Edits to a minibinder against UPF0122 protein PNBC_05055

The target is UPF0122 protein PNBC_05055 from Bacillota, or possibly one domain of it.

Target sequence: MSQEDRLEKTNRINLLFDFYEHLLTEKQQTFLKYYFHDDFSLGEIAAEFKISRQAVYEHIKRAEQVLDMYEEKLNLLQKYDRRMEELEQLRQLVLTAVVLAEDKQNMITILDRLQVYE

Starting binder sequence: MSRRERRVRRLEKLIRFAKLSGDDEALDILLKIVLGEGSKVRVKNFKNAEEQAQALADALEALDAAEDDDDD

Folding the sequences together gives this model.
């Protein structure tokens, strides 16, 4: 797996985590945070929790699989991405529209508000 | 804010996002996944997203406790 592919996997897991983290058990959240957010090695996590490296790996893989299962069933990240693409298309139309500058700014402000998930 | 209160607020936000997307069936699927396939609990059994979030949080706390028995 290339370095770019590994970065893409980490980015995907972090996006899924942003959507679904509170549907994970606390242990699942903790292992994903240590490994993907804080860049701890399997050995460092194993020492912290006093379990084997293999058990840490299995916990992380199980948590990743749970995130994938939620997205497979619910598609909330995919729906969010589609909404953001549509809003970006609308933003481009607004930027090229022949309208008063004040109206254009008001439309952009509305778009900025709509493109915030949190 | 307590850890449970934060979880409930975040779950409520997720539920509200799914509802705005028109996904009542997705919410029923979510409840089945977390509460178990034998559960008769449905989205319509709750008054609002906060009650749904409370039910999910309760089920996840039970899973948290059971998971401690699986290490090793």
């Amino acid at each position: 797996m290339s370095q770019e592919d590994r970065l893409e996997k980490t980015n995907r897991i972090n996006l899924l985590f942003d959507f679904y983290e509170h549907l994970l058990t606390e242990k699942q959240q903790t292992f994903l945070k240590y490994y993907f957010h804080d860049d701890f090695s399997l050995g460092e996590i194993a020492a912290e929790f006093k379990i084997s490296r293999q058990a840490v790996y299995e916990h992380i893989k199980r948590a990743e699989q749970v995130l994938d299962m939620y997205e497979e069933k619910l598609n909330l990240l995919q729906k969010y991405d589609r909404r953001m693409e549509e809003l970006e298309q609308l933003r481009q139309l607004v930027l090229t529209a022949v309208v008063l500058a004040e109206d254009k700014q008001n439309m952009i402000t509305i778009l900025d508000r709509l493109q915030v998930y949190e | 804010m307590s850890r449970r209160e934060r979880r409930v607020r975040r779950l409520e936000k997720l539920i509200r996002f799914a509802k705005l997307s028109g996904d009542d069936e997705a919410l029923d699927i979510l409840l089945k996944i977390v509460l178990g396939e034998g559960s008769k609990v449905r989205v319509k059994n709750f008054k609002n997203a906060e009650e749904q979030a409370q039910a999910l949080a309760d089920a996840l706390e039970a899973l948290d406790a059971a998971e401690d028995d699986d290490d090793d």

All structures and outcomes below are computed predictions, and none has been tested by experiment.

Each design is compared with the template, the best binder so far, which is initially the starting sequence. Taken on its own, R7K appears to disfavor predicted binding. In the template, R7 on the binder's first helix hydrogen bonds to the backbone of target H22 and L24, whereas the lysine variant cannot be placed with confidence. Lysine keeps the charge, so the site probably depends on the reach and spread of arginine's hydrogen-bond donors.

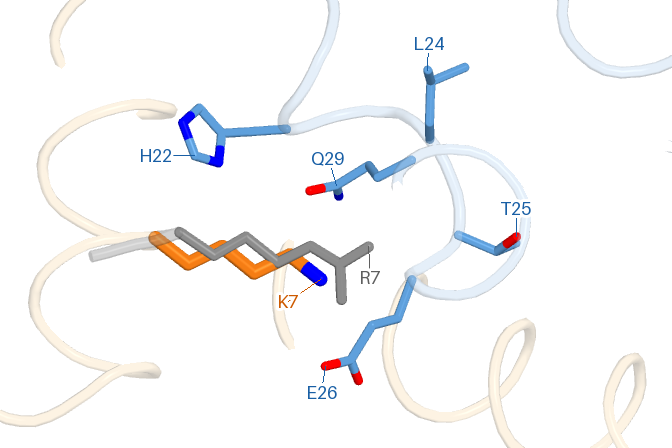
R7K near target H22, L24 and E26, with the old side chain in gray, the new one in orange and target residues in blue. Here and below, any dashes link polar atoms that lie close in one sampled model; the text follows the consensus of the predictions, so the two can differ.

Together, R10L and L14Y are a large loss for predicted binding. Binder R10 lies against target H22 and forms a salt bridge with E118, while binder L14 rests on target L23 and L76. The variant has no reliable bound arrangement. Either the lost charge or a bulky, hydroxyl-bearing ring in a nonpolar site could be responsible, and this design does not separate them.

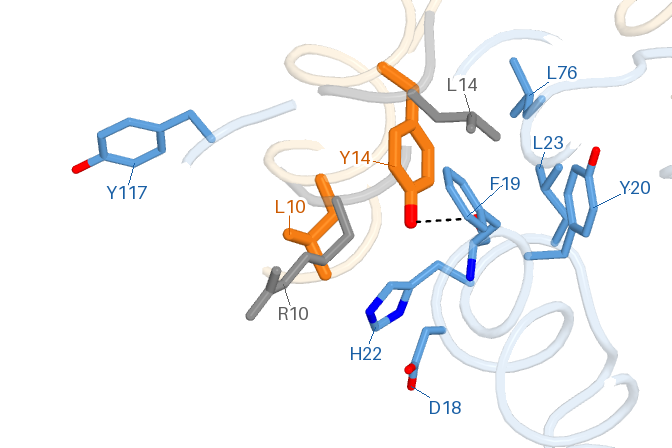
R10L and L14Y beside target F19, H22, L23 and L76.

Given R7D and D71N, the model would expect greatly diminished binding, and it finds no dependable pose. Aspartate cannot donate the hydrogen bonds that binder R7 makes to the target backbone. Asparagine removes the charge with which binder D71, in the tail, pairs with target K27 alongside a hydrogen bond to H59. The earlier lysine result makes position 7 a suspect, although both edits may contribute.

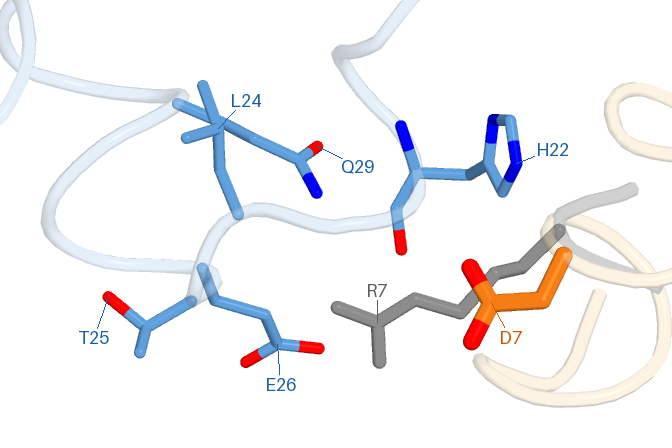
R7D near target H22, L24 and E26.

For K13Y, the predicted effect on binding is strongly unfavorable. Binder K13, on the first helix, lies along the target's last residue, E118, and hydrogen bonds to its backbone. With tyrosine, the placement of the binder becomes uncertain. A flexible, positive side chain plausibly suits this acidic chain end better than a rigid, neutral ring.

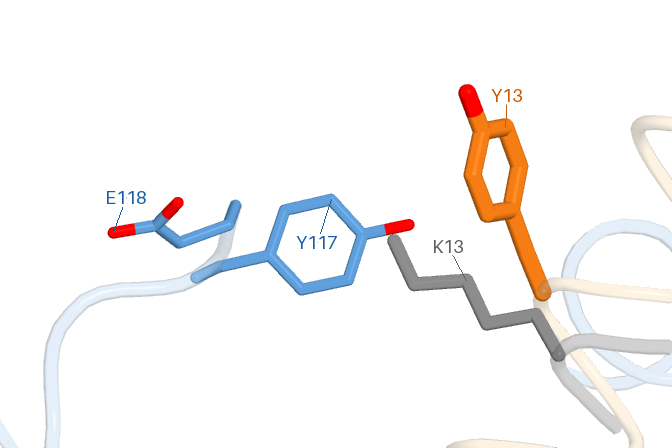
K13Y beside target Y117 and E118.

As a result of A18S and L63M, predicted affinity holds about level. Binder position 18 only grazes target L76 as either alanine or serine. On the third helix, M63 rests against target T25, which leucine had hardly reached. The added contact brings no net benefit, and neither edit is carried forward.

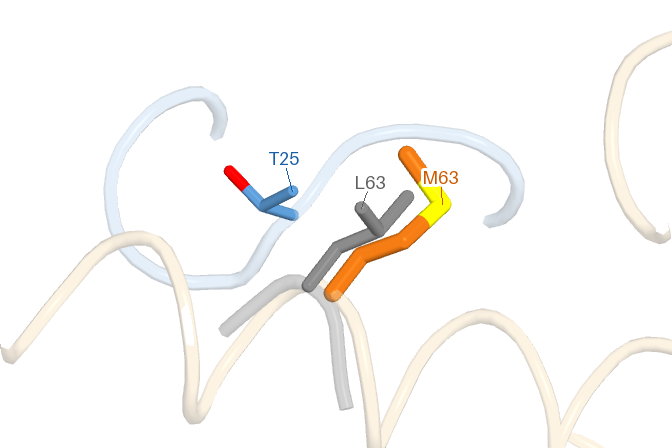
L63M beside target T25.

Taken together, S21Q and L30M appear to favor predicted binding. At the end of the first helix, binder Q21 lies against target K79, which serine only brushed. On the second helix, M30 keeps leucine's contacts with target L23 and L74 but gives up Y70. Binder L56 and L63 also settle against target L23 and T25, respectively. Glutamine's reach or methionine's flexibility may improve the fit, but neither can be credited alone. Both edits enter the template.

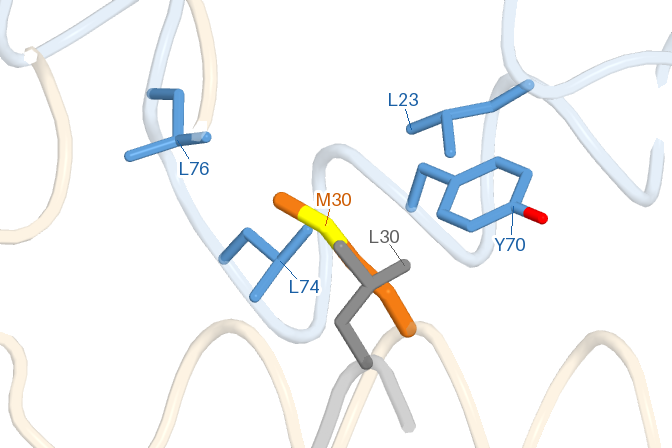
L30M among target L23, Y70, L74 and L76.

F17Y is a loss for predicted binding. Binder F17, on the first helix, sits among target F19, L76, K79 and Y80, and tyrosine retains only F19 and L76. Binder L14 also loses target F19, although binder Q21 gains a hydrogen bond to target R83. The added hydroxyl seems to fit this largely nonpolar site poorly, shifting the ring and disturbing its neighbor.

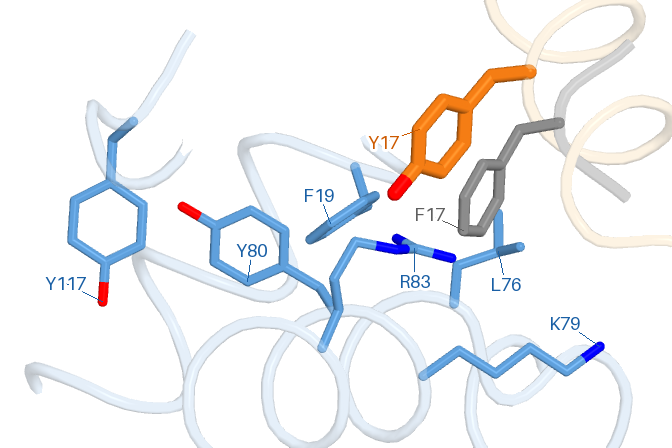
F17Y among target F19, L76, K79, Y80 and R83.

Given V34F, the model would expect much weaker binding. Binder V34, on the second helix, makes only glancing contact with target Y70, and the phenylalanine variant yields no trustworthy complex. Sparse contact need not mean spare room, and the ring may be too large to fit between the two proteins.

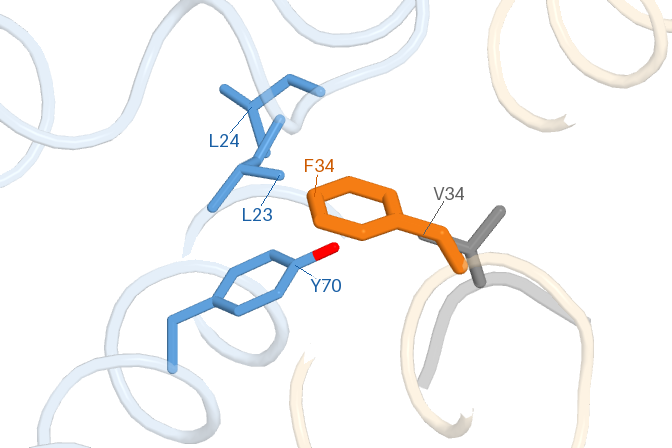
V34F near target L23, L24 and Y70, with the variant laid onto the template's pose.

The predicted effect of L14Q on binding is strongly unfavorable. In the current template, binder L14 nestles among target F19, L23 and L76, and the glutamine variant cannot be docked reliably. Burying an amide among these hydrophobic side chains would probably cost it its hydrogen bonds to water without supplying replacements.

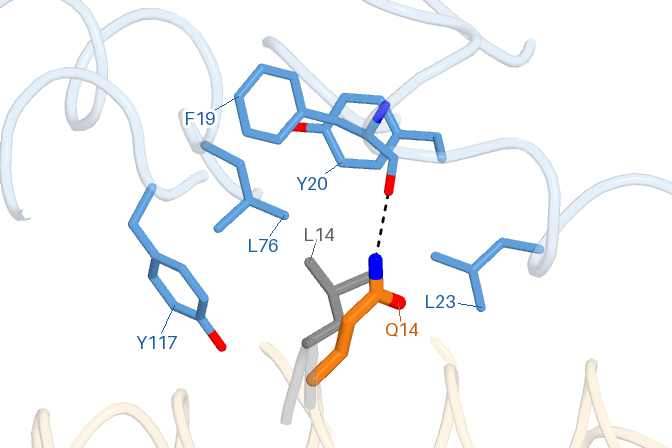
L14Q among target F19, Y20, L23 and L76.

As a result of L14F, predicted affinity decreases sharply. Phenylalanine preserves the hydrophobic character that binder L14 presents to target F19, L23 and L76, yet the model again settles on no clear pose. Read alongside the glutamine and tyrosine variants, this suggests that the site selects for leucine's size and branched shape as well as its lack of polarity.

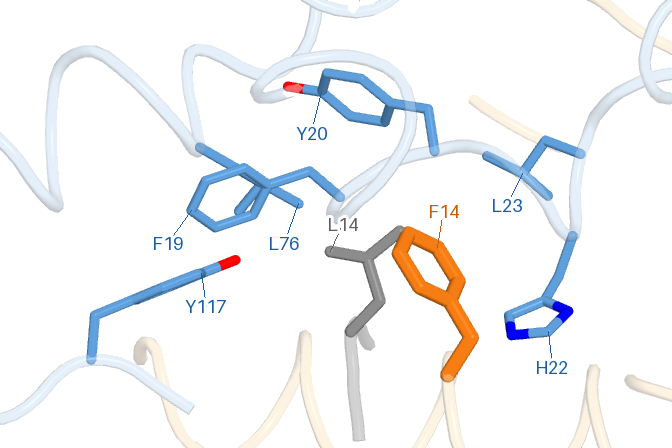
L14F among target F19, Y20, L23 and L76.

Taken as a pair, R7N and L11E appear to disfavor predicted binding strongly, leaving the complex poorly defined. Asparagine is likely too short to reproduce the bonds from binder R7 to the backbone of target H22 and L24. One helical turn along, glutamate puts a charge where binder L11 covers target H22 and L23. Either change could account for the result.

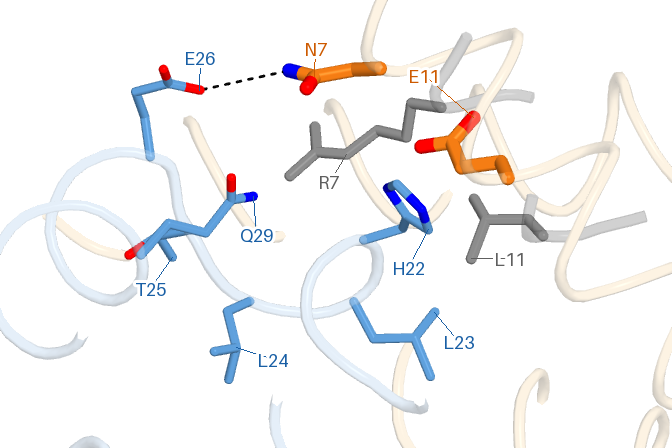
R7N and L11E near target H22, L23, L24 and E26.

L11Y with F17M is a large loss for predicted binding. Tyrosine adds bulk where binder L11 meets target H22 and L23, and methionine removes the flat ring that binder F17 sets against target F19, L76, K79 and Y80. No convincing pose emerges. Both edits plausibly spoil the shape of the first helix's binding face, but their shares are unknown.

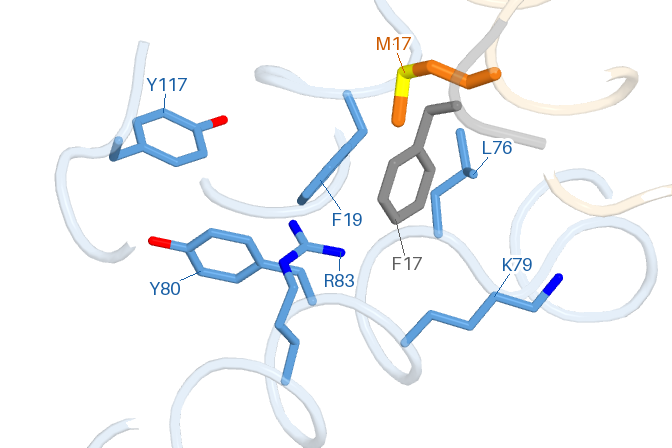
F17M among target F19, L76, K79 and Y80.

Given M30V and E67Y, the model would expect far weaker binding, and the binder's position is left unresolved. Valine is shorter than binder M30 and may fall short of target L23 and L74. On the third helix, binder E67 hydrogen bonds to target T25 and lies against K27, a polar, positive patch that likely suits a carboxylate better than a tyrosine ring. Neither edit is isolated here.

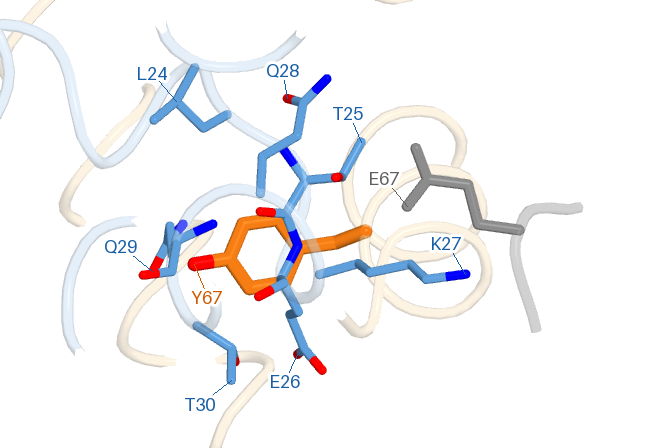
E67Y near target T25, E26 and K27, with the variant laid onto the template's pose.

For L63A, the predicted effect on binding is favorable. Binder L63 rests on target T25, whereas alanine scarcely reaches it, so the contacts do not explain the gain. Since methionine here, paired with A18S, also brought no benefit, a large side chain against T25 seems unnecessary. L63A joins the template.

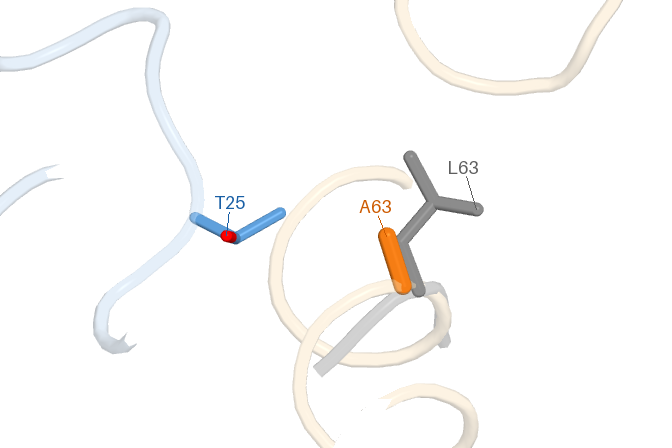
L63A beside target T25.

As a result of M30L and I33T, predicted affinity drops steeply. Binder L30 regains target Y70 while keeping L23 and L74, and T33 adds target K73 to the M69 and Y70 contacts made by isoleucine. Elsewhere, binder F17 trades target K79 for Y117, binder D23 pairs with target K79, and binder V34 meets target Y70, while binder A18 and L56 lose target L76 and L23, respectively.

These shifts do not readily explain so large a drop. Leucine at position 30 was compatible with the starting pose, so the polar threonine against target M69 and Y70 is the likelier cause, though it is not tested alone.

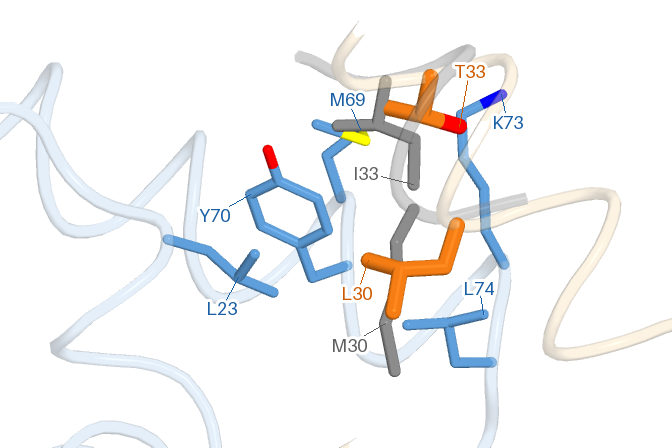
M30L and I33T among target L23, M69, Y70, K73 and L74, with the old binder laid onto the new pose.

Taken on its own in the template that now carries A63, F17Y appears to disfavor predicted binding strongly. Binder F17 touches target L76, K79 and Y80, but tyrosine keeps only L76. Binder L14 again loses target F19, and binder A18 loses target L76. The repeated pattern supports the inference that the hydroxyl unseats the ring and loosens the packing around it.

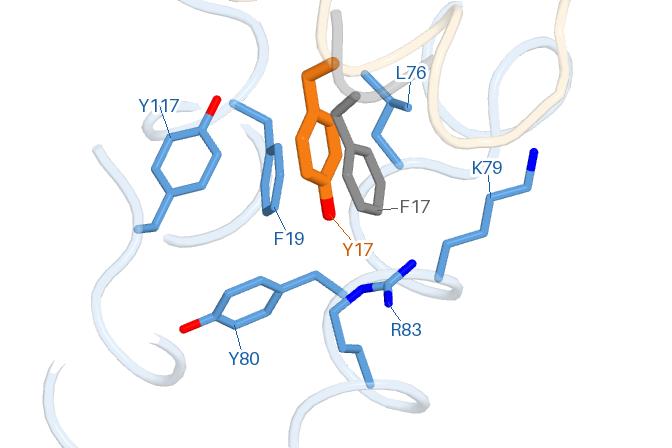
F17Y among target F19, L76, K79 and Y80.

D64S is roughly neutral for predicted binding. Binder D64, on the third helix, lies against target T25 and E26 and hydrogen bonds to the E26 backbone, but this brings two negative charges close together. Serine only skims T25, and binder D68 gains a salt bridge with target K27. That bridge and the relief of repulsion may offset the lost contacts. The template keeps D64.

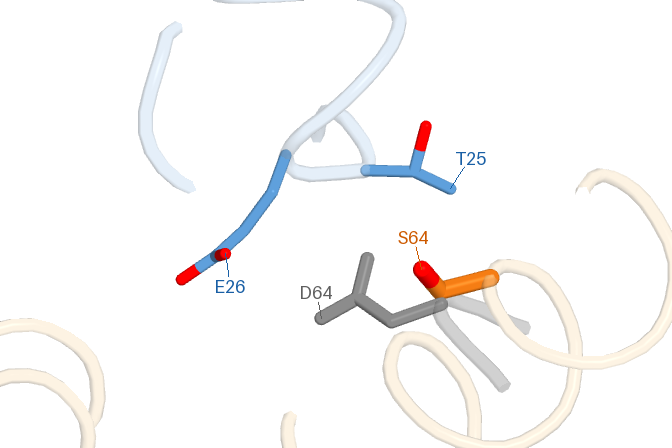
D64S beside target T25 and E26.

Given R10G, the model would expect improved binding. In this template, binder R10 leans on target H22 without its original salt bridge, and glycine leaves almost no contact there. Binder L14 gains target Y20, binder F17 gains target Y117, and binder D23 forms a salt bridge with target K79. In exchange, binder F17 and Q21 no longer lie against K79, and binder K13 loses its hydrogen bond to target E118.

Glycine usually destabilizes a helix, but removing the side chain may let this one seat its hydrophobic residues more closely. R10G is kept.

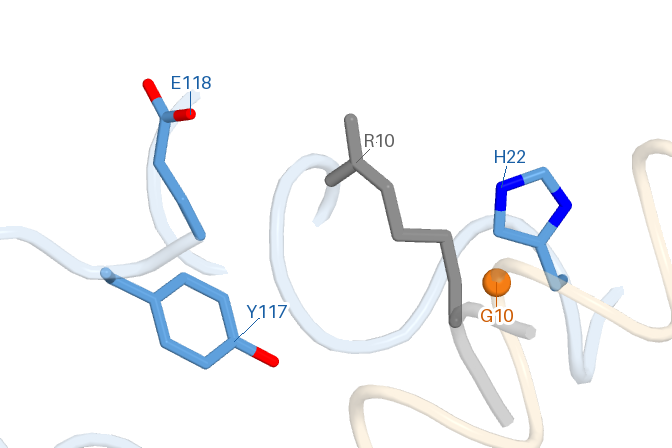
R10G near target H22, Y117 and E118.

The best design overall carries R10G, S21Q, L30M and L63A. Its predicted binding is far better than that of the starting binder, and its interface is modelled with confidence.

Final binder sequence: MSRRERRVRGLEKLIRFAKLQGDDEALDIMLKIVLGEGSKVRVKNFKNAEEQAQALADALEAADAAEDDDDD

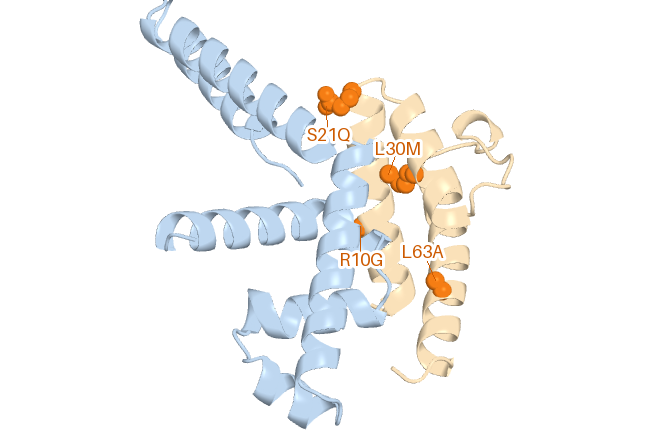
The whole final complex, with the target in pale blue, the binder in pale orange and side chains that differ from the start as orange spheres.

The predictions favor a binder that covers the target's hydrophobic surface around F19, L23 and L76 with closely fitted side chains. On the binder's first helix, this means leucine at 14 and phenylalanine at 17, supported by L11, which is varied only in pairs. On the second helix, the favored design presents M30 to target L23 and L74, and I33 to target M69, Y70 and K73.

Around that core, the predictions favor binder R7 for the backbone of target H22 and L24, and binder K13 beside target E118. The final model also pairs binder R3, Q21, D23 and E67 with target E26, R83, K79 and T25, respectively, although none is tested alone. Small residues are favored at binder positions 10 and 63, and position 64 accepts aspartate or serine.

The changes to avoid, on these predictions, are lysine in place of binder R7, a polar or aromatic residue at 14, tyrosine at 13 or 17, and phenylalanine at 34. Every design that introduces an aromatic side chain fares worse, while two of the gains come from trimming a side chain, so the modelled target appears to reward fit more than bulk.